# A nanobody against the strand edge and C-terminal tail of BolA

This site on BolA, a DNA-binding transcriptional regulator from Acetobacteraceae, posed a mixed chemical problem. An acidic strand with exposed backbone ran beside a helix bearing both charges, while the C-terminal tail interspersed hydrophobic and basic side chains. A binder had to meet all of these without burying polar groups unpaired.

Target sequence: MGKSQMRLNRMKKIVETALAPQEMAIEDESHRHAHHSAVKHAEIGGGETHYRMVIVSQKFMGMNRVQRSRLVHELLREEFTTGLHALALTLKTPEEYESLPKIRP

Starting nanobody (VHH): QVQLAESGGGLVQPGGSLRLSCSASGGTDGIFRMGWYRQAPGKQRELVASISLWSSSYTNYADSVKGRFTISRDNVEKRVYLEMNNLKPEDTAVYYCNARDEDYQYWGQGTQVTVSS

Predicted complex (target, then binder):
Amino acid sequence: MGKSQMRLNRMKKIVETALAPQEMAIEDESHRHAHHSAVKHAEIGGGETHYRMVIVSQKFMGMNRVQRSRLVHELLREEFTTGLHALALTLKTPEEYESLPKIRP
Amino acid sequence: QVQLAESGGGLVQPGGSLRLSCSASGGTDGIFRMGWYRQAPGKQRELVASISLWSSSYTNYADSVKGRFTISRDNVEKRVYLEMNNLKPEDTAVYYCNARDEDYQYWGQGTQVTVSS
Repeated sequence: MGKSQMRLNRMKKIVETALAPQEMAIEDESHRHAHHSAVKHAEIGGGETHYRMVIVSQKFMGMNRVQRSRLVHELLREEFTTGLHALALTLKTPEEYESLPKIRP
Repeated sequence: QVQLAESGGGLVQPGGSLRLSCSASGGTDGIFRMGWYRQAPGKQRELVASISLWSSSYTNYADSVKGRFTISRDNVEKRVYLEMNNLKPEDTAVYYCNARDEDYQYWGQGTQVTVSS
């Protein structure tokens, strides 16, 4: 049984439980960061190391970007001990999300 | 430039069904989420349903439509569908397709849904 999506599903559940997001999207970007190394290719399984996340949560109210990033990194701290290397984060309140610049036809 | 095209609106009787479709074209690679909002006369626009286009399969529904509406996606064609069942007069509204990348939100022109006897 492969482990290709086990980290994604764990992180999704952790974020859902802690942040009750209005919106969430997680993308595995590990393939975009493969390096020239037979050891890395053979040893680390080649995946589940780099993710991009968008999280929209009222729990971010009153926090600046550094505080939000710190919170999410702490929630996912254990994943960094088991192979997670990088997170690219977009963390917004619902109000910020609904106020994104609008483009109409 | 991202453009959204909606279809599938119309007039139905209470209890009936409709299926809305929205396709996204243009520079769509950064779009991580698509969905539907609606606006009835004299009311504020509200989220109806949204779905992630990324690896996660996260969906969101307004409480008023849970169990009756289903959002789904076709990532190859960058298209989403809204299956609307057991329609009620209070579902009458203009339904707008919405898509989001990290910097912008994009809107369609809207399609009218009218639920009336």

All structures and binding effects described here came from computation rather than experiment. Numbering ran sequentially along each chain, not by an antibody scheme. Edited residues belonged to the binder, and three-letter names denote target residues unless marked as the binder's. Each candidate was compared with the parent sequence, the best design up to that point.

## The tail and strand contacts

The first candidate changed tyrosine 106 to arginine in CDR3, where the tyrosine had rested against Ile103. The arginine form was predicted to grip the target less tightly. It only grazed Ile103 and Arg104, and binder Trp107 lost its backbone hydrogen bond to Ile103. A positive charge probably made a poor substitute for a ring beside this hydrophobic and basic stretch.

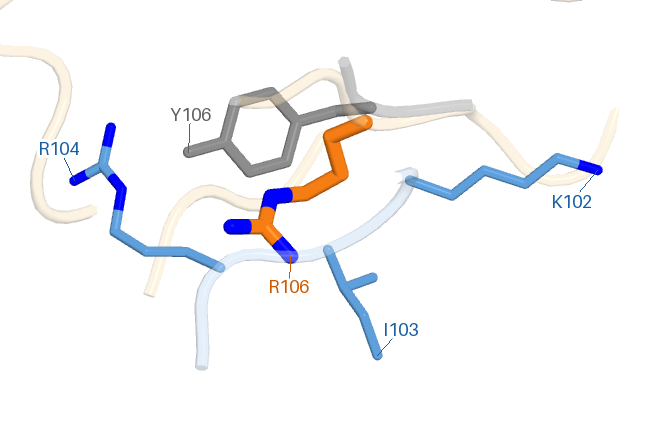
Tyrosine 106 to arginine near Lys102, Ile103 and Arg104, with the old side chain gray, the new one orange and target residues blue. Each close-up shows one of several predicted models, with close polar atoms joined by dashes; the description keeps to bonds found in a majority of the models.

In CDR2, serine 56 to aspartate altered a residue that lay against Ile26 and hydrogen-bonded to its backbone. The predicted affinity class was improved, and the edit entered the parent sequence. Aspartate kept those interactions, added contact with Ala25 and formed a hydrogen bond from its backbone to Lys12. A short polar side chain seemed to preserve the strand pairing while fitting more closely.

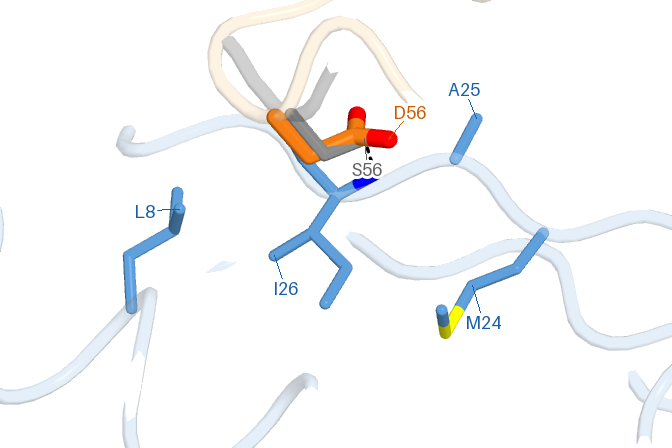
Serine 56 to aspartate, with Leu8, Met24, Ala25 and Ile26.

The next candidate combined phenylalanine 32 to tyrosine, arginine 33 to isoleucine, tyrosine 58 to phenylalanine and glutamate 102 to aspartate. In CDR1, the phenylalanine had touched Ala25, Val54 and Tyr97, and the arginine had bonded to Glu23 and the Met24 backbone. The CDR2 tyrosine had covered Lys12, Glu16 and Met24, and the CDR3 glutamate had hydrogen-bonded to Thr90. The set was expected to improve binding and was carried forward. Binder Phe58 extended its contacts to Pro21 and Glu23, whereas binder Tyr32 left Tyr97, Ile33 merely leaned on Glu23, and Asp102 made only light contacts. Broader ring packing may have offset the lost polar bonds, but no single edit could be credited.

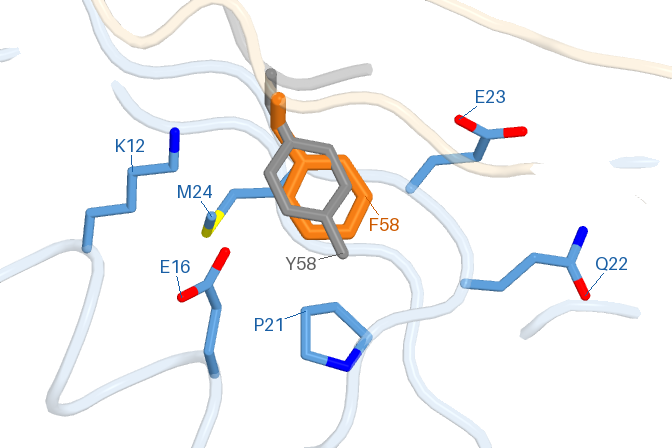
Tyrosine 58 to phenylalanine, with Lys12, Glu16 and Pro21 through Met24.

Glutamine 105 to glycine removed a CDR3 side chain that had hydrogen-bonded to the backbone of Glu98 and Leu100 and nestled against Leu100 and Lys102. The residue's own backbone had paired with Pro101 and Ile103. Relative to the parent sequence, computed affinity decreased sharply. Only the Pro101 bond survived, and binder Trp107 also let go of the Ile103 backbone, suggesting that the glutamine had held the tail in register.

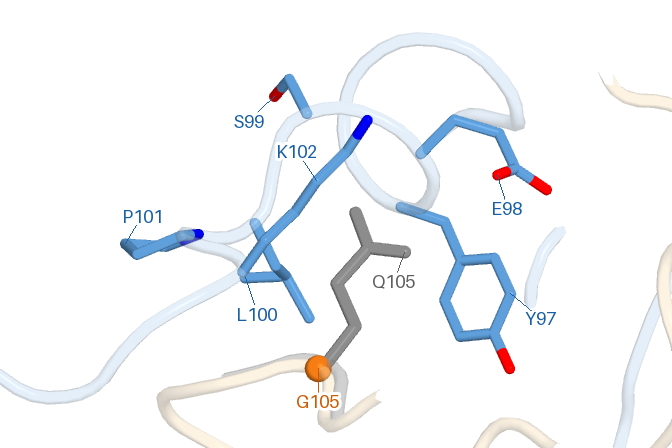
Glutamine 105 to glycine, with Tyr97 through Lys102.

## CDR2 and the surface around Glu23

Serine 57 to tyrosine enlarged a residue that had only brushed Lys12. Predicted binding stayed about the same, and the serine was retained. The tyrosine likewise made only glancing contact with Lys12, so its ring apparently found no surface to cover.

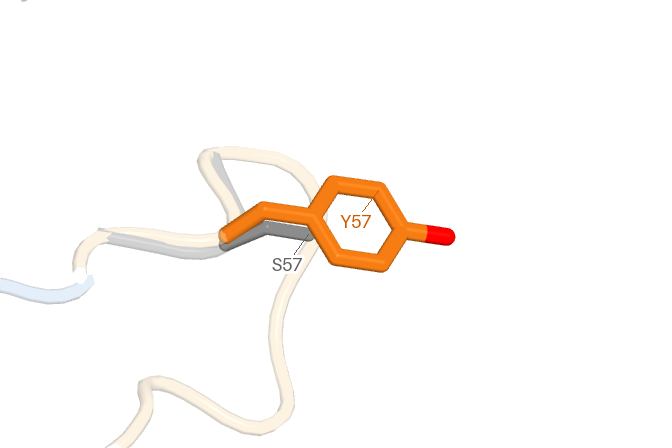
Serine 57 to tyrosine, with no target residue near enough to be drawn.

Serine 50 to lysine replaced a hydrogen-bond partner of Glu23. When introduced into this binder, the edit severely impaired modelled binding. Lysine did form a salt bridge with Glu23, but binder Phe58 lost contact with Pro21 and Glu23, and the binder's framework Tyr37 lost its hydrogen bond to Glu98. The long side chain probably disturbed its neighbors at a cost the complementary charge could not repay.

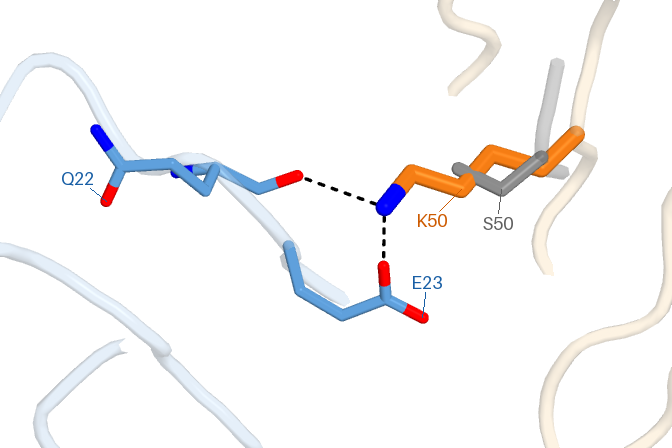
Serine 50 to lysine, with Gln22 and Glu23.

Serine 52 to isoleucine placed a branched hydrophobic residue where the serine had sat against Ala25. The isoleucine form was predicted to hold the target far less tightly. No reliable bound arrangement emerged, so new contacts could not be assigned. Lack of room against the strand was a plausible cause.

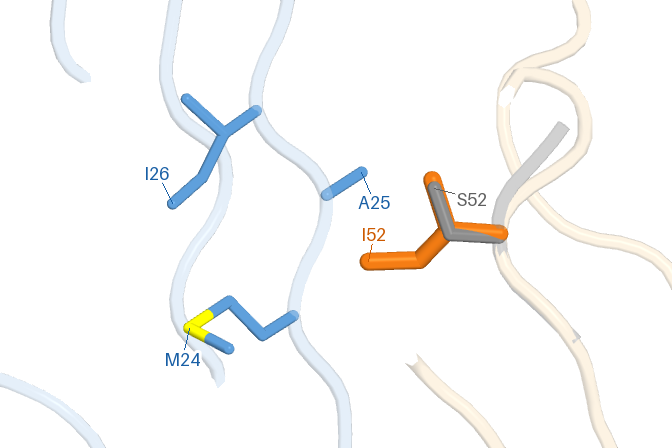
Serine 52 to isoleucine, overlaid on the parent's pose, with Met24, Ala25 and Ile26.

Another candidate joined isoleucine 33 to alanine, serine 50 to threonine, phenylalanine 58 to leucine and aspartate 103 to glycine. The isoleucine and serine had engaged Glu23, the phenylalanine had spanned the helix and strand, and the aspartate had skimmed Leu100 and Pro101. The predicted affinity class was heavily compromised. Alanine scarcely reached Glu23, threonine had no stable partner, leucine kept only Lys12 and Met24, and glycine remained peripheral. Thinner coverage around Glu23 was a likely cause, although the edits were not separated.

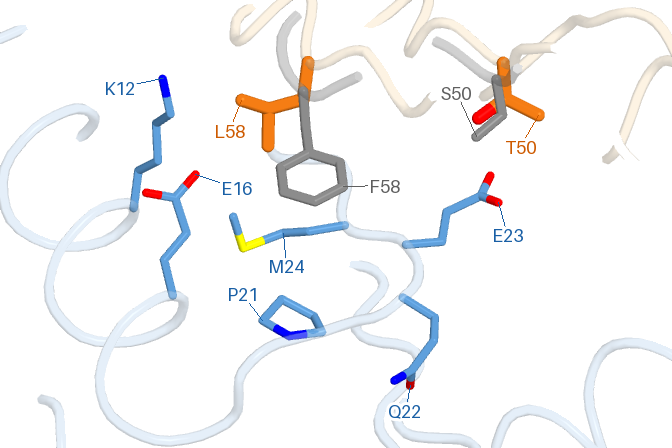
Phenylalanine 58 to leucine and serine 50 to threonine, with Lys12, Glu16 and Pro21 through Met24.

Tyrosine 32 to arginine, serine 50 to threonine, phenylalanine 58 to tyrosine and tyrosine 104 to valine were then made together. The original residues had contacted, respectively, Ala25 and Val54, Glu23, the helix and strand, and Pro101 and Ile103. The combination was expected to weaken binding greatly. The new tyrosine kept the ring contacts and bonded to the Pro21 backbone, but arginine lay near the like-charged Arg52, threonine touched Glu23 without a hydrogen bond, and valine lost Pro101. Repulsion and a poorer fit may both have contributed.

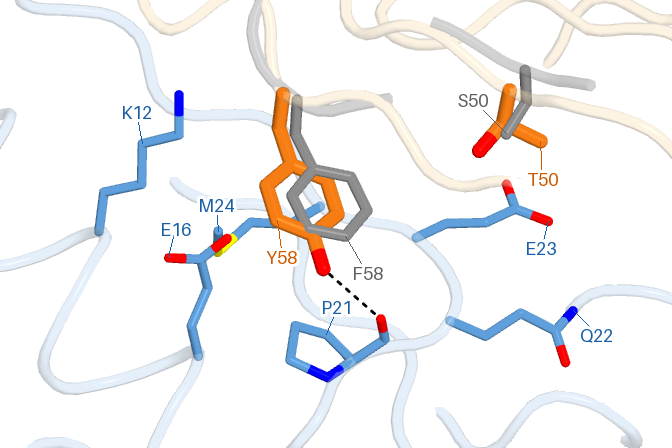
Phenylalanine 58 to tyrosine and serine 50 to threonine, with Lys12, Glu16 and Pro21 through Met24.

## CDR2 between the helix and strand

Serine 57 to aspartate revisited the position lying just within reach of Lys12. Computed affinity increased over that of the parent sequence, and the edit was kept. Aspartate formed a salt bridge with Lys12, while binder Phe58 gained contact with Gln22. Since tyrosine had made little difference here, the benefit probably came from charge rather than size.

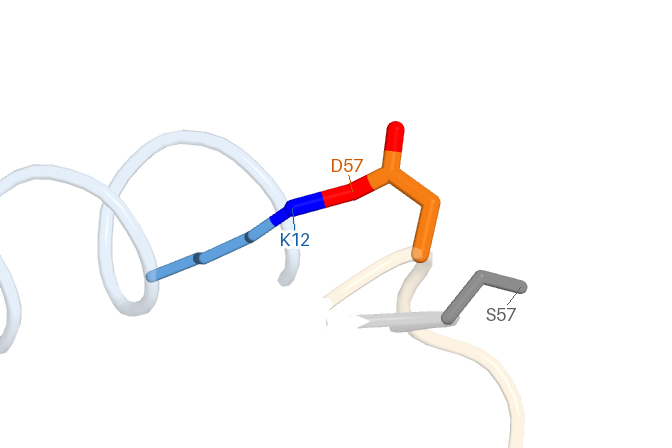
Serine 57 to aspartate, with Lys12.

Aspartate 56 to tryptophan replaced the residue lying along Ala25 and Ile26 and bonded to the Ile26 backbone. Predicted binding went down steeply. The tryptophan lay against Leu8 and Lys12 on the helix, and the position's hydrogen bonds to the strand disappeared. New hydrophobic contact apparently could not compensate for the broken pairing.

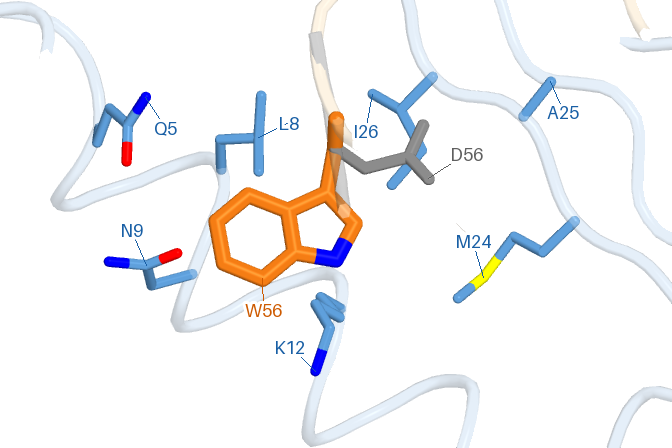
Aspartate 56 to tryptophan, with Leu8, Lys12 and Met24 through Ile26 among the residues drawn.

Glutamine 105 to glycine was tried again in CDR3 of the updated parent sequence, where glutamine made the same tail contacts as before. In this background the edit impaired modelled binding, though less severely. The backbone bonds to Pro101 and Ile103 both persisted, so the penalty pointed to the value of the side chain's own hydrogen bonds and packing.

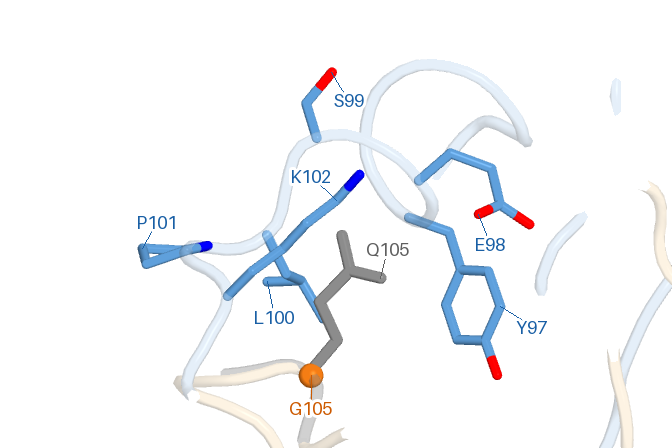
Glutamine 105 to glycine in the updated parent, with Tyr97 through Lys102.

Aspartate 56 to glycine removed the side chain beside Ala25 and Ile26. The glycine form was predicted to bind less tightly. Backbone pairing with Ile26 remained, but the packing and the additional hydrogen bond to Ile26 were gone. Together with the serine and tryptophan results, this suggested a need for a compact polar side chain.

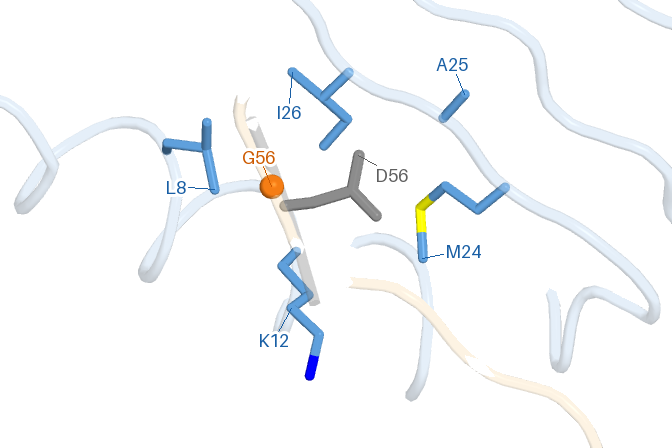
Aspartate 56 to glycine, with Leu8, Lys12 and Met24 through Ile26.

The following candidate carried tyrosine 32 to phenylalanine, serine 55 to aspartate, phenylalanine 58 to glycine and arginine 100 to glutamine. The tyrosine had touched Val54, the serine had hydrogen-bonded to Ile26 and Glu27, the phenylalanine had bridged helix and strand, and the arginine had engaged Tyr97 and Glu98. Its predicted affinity class was severely compromised, and the complex could not be modelled with confidence. An acid placed beside Glu27 and the loss of the bridging ring were possible causes, neither tested alone.

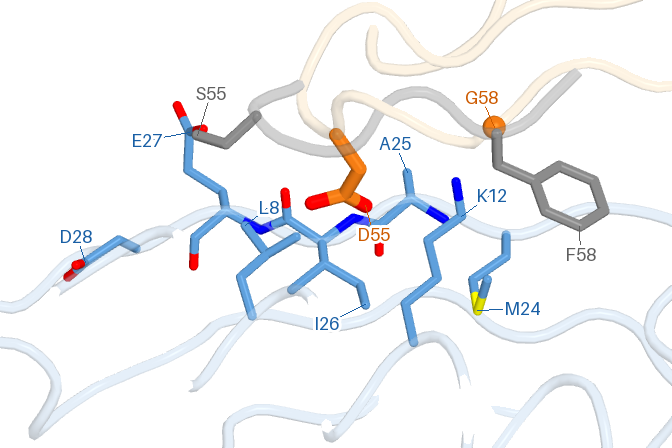
Phenylalanine 58 to glycine and serine 55 to aspartate, overlaid on the parent's pose, with Lys12 and Met24 through Asp28 among the residues drawn.

Serine 52 to phenylalanine introduced a ring at the contact with Ala25. The edit was expected to weaken binding drastically. As with isoleucine, no dependable pose was obtained, which supported the inference that this position had little room for bulk.

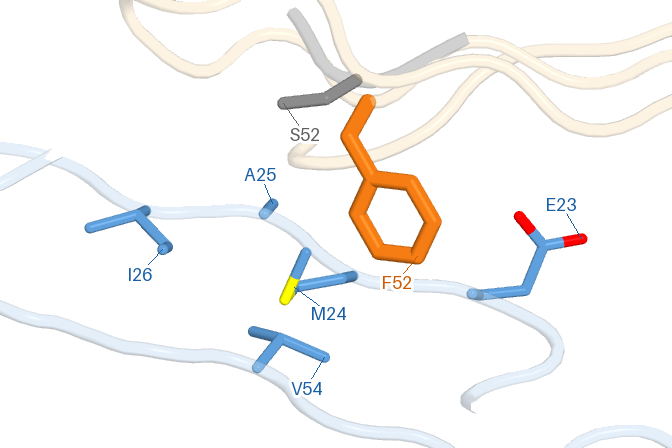
Serine 52 to phenylalanine, overlaid on the parent's pose, with Glu23 through Ile26 and Val54.

Tyrosine 32 to phenylalanine, isoleucine 33 to arginine and phenylalanine 58 to tyrosine restored starting residues, accompanied by aspartate 57 to glycine. The outgoing residues had contacted Val54, Glu23, the helix and strand, and Lys12, respectively. Against the parent sequence, computed affinity decreased. Phenylalanine regained Ala25 and arginine its bonds to Glu23 and Met24, but tyrosine lost Pro21 through Glu23 and glycine gave up the Lys12 salt bridge. These losses presumably outweighed the gains, though their shares were unresolved.

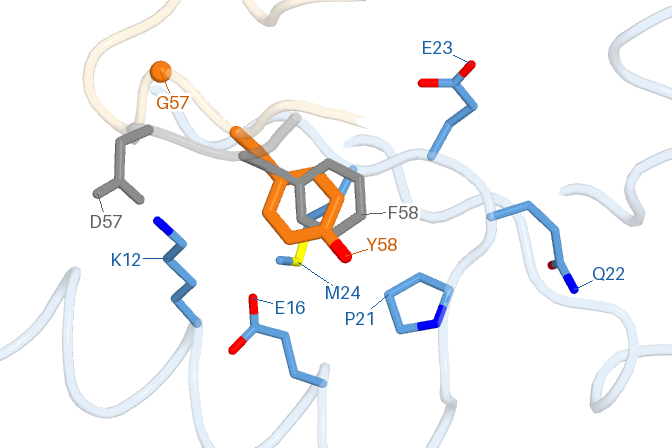
Phenylalanine 58 to tyrosine and aspartate 57 to glycine, with Lys12, Glu16 and Pro21 through Met24.

## CDR3 at the C-terminal helix and tail

Arginine 100 to methionine neutralized a residue that had lain against Tyr97, bonded to its backbone and formed a salt bridge with Glu98. Predicted binding stayed roughly level, and the arginine was retained. Methionine preserved only the packing on Tyr97, and binder Tyr37 lost Glu98. The polar contacts here thus seemed to offer little net benefit, perhaps because water competed for them.

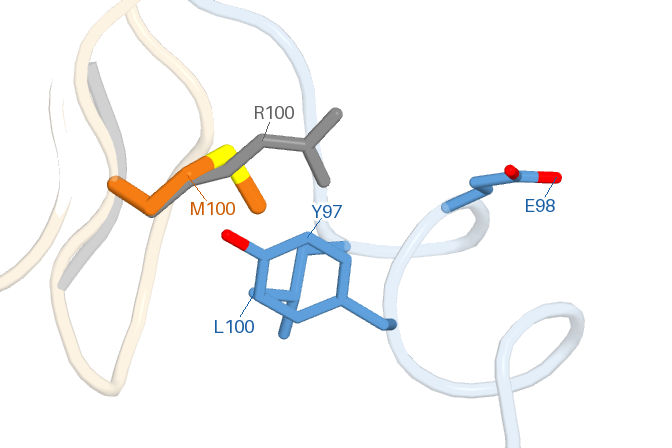
Arginine 100 to methionine, with Tyr97, Glu98 and Leu100.

Glutamine 105 to tyrosine exchanged the amide bonded to the Glu98 and Leu100 backbone for an aromatic ring. The edit strongly impaired modelled binding. Tyrosine still lay against Leu100 and Lys102 and paired with Ile103, but the bonds to Glu98, Leu100 and Pro101 were lost. Read alongside glycine, this implied that filling the space was insufficient without the amide's hydrogen bonds.

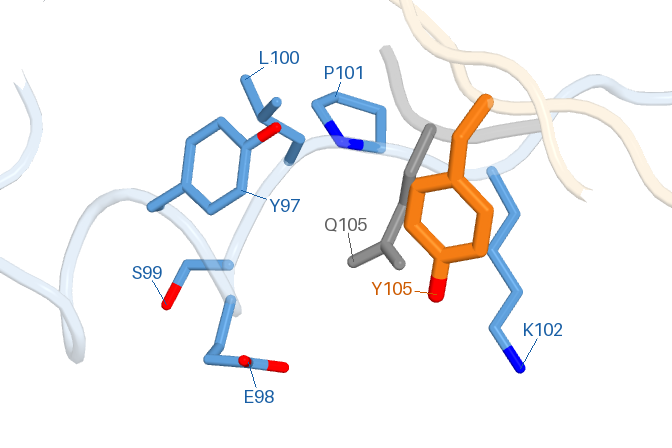
Glutamine 105 to tyrosine, with Tyr97 through Lys102.

## The interface as a whole

The best design was the candidate that introduced serine 57 to aspartate. It also carried the binder's Tyr32, Ile33, Asp56, Phe58 and Asp102, and was predicted to bind far better than the starting nanobody, with a confidently modelled interface.

Final sequence: QVQLAESGGGLVQPGGSLRLSCSASGGTDGIYIMGWYRQAPGKQRELVASISLWSDDFTNYADSVKGRFTISRDNVEKRVYLEMNNLKPEDTAVYYCNARDDDYQYWGQGTQVTVSS

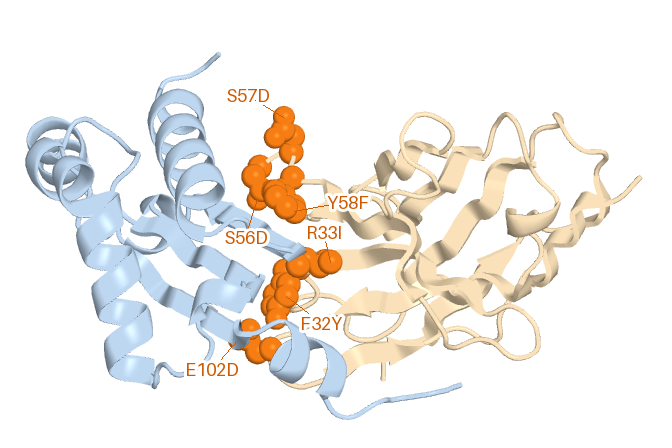
The final complex, with the target pale blue, the binder pale orange and side chains differing from the start shown as orange spheres.

Along the target's strand, the predictions favored small polar binder residues: Ser50 for Glu23, Ser52 against Ala25 and Asp56 along Ile26. Binder Trp54 and Ser55 also engaged this strand, though neither was varied alone. Toward the helix, they favored a negative charge at binder position 57 for Lys12 and, on the evidence of combined edits only, phenylalanine at 58. At the tail, they favored the binder's Gln105 amide and Tyr106 ring, while position 100 accepted either arginine or methionine against Tyr97.

The changes to avoid, by these predictions, were bulk at binder positions 50, 52 and 56, glycine at 56, loss of the amide at 105 and arginine at 106. An added salt bridge was favored where it left the backbone pairing and neighboring ring contacts largely intact.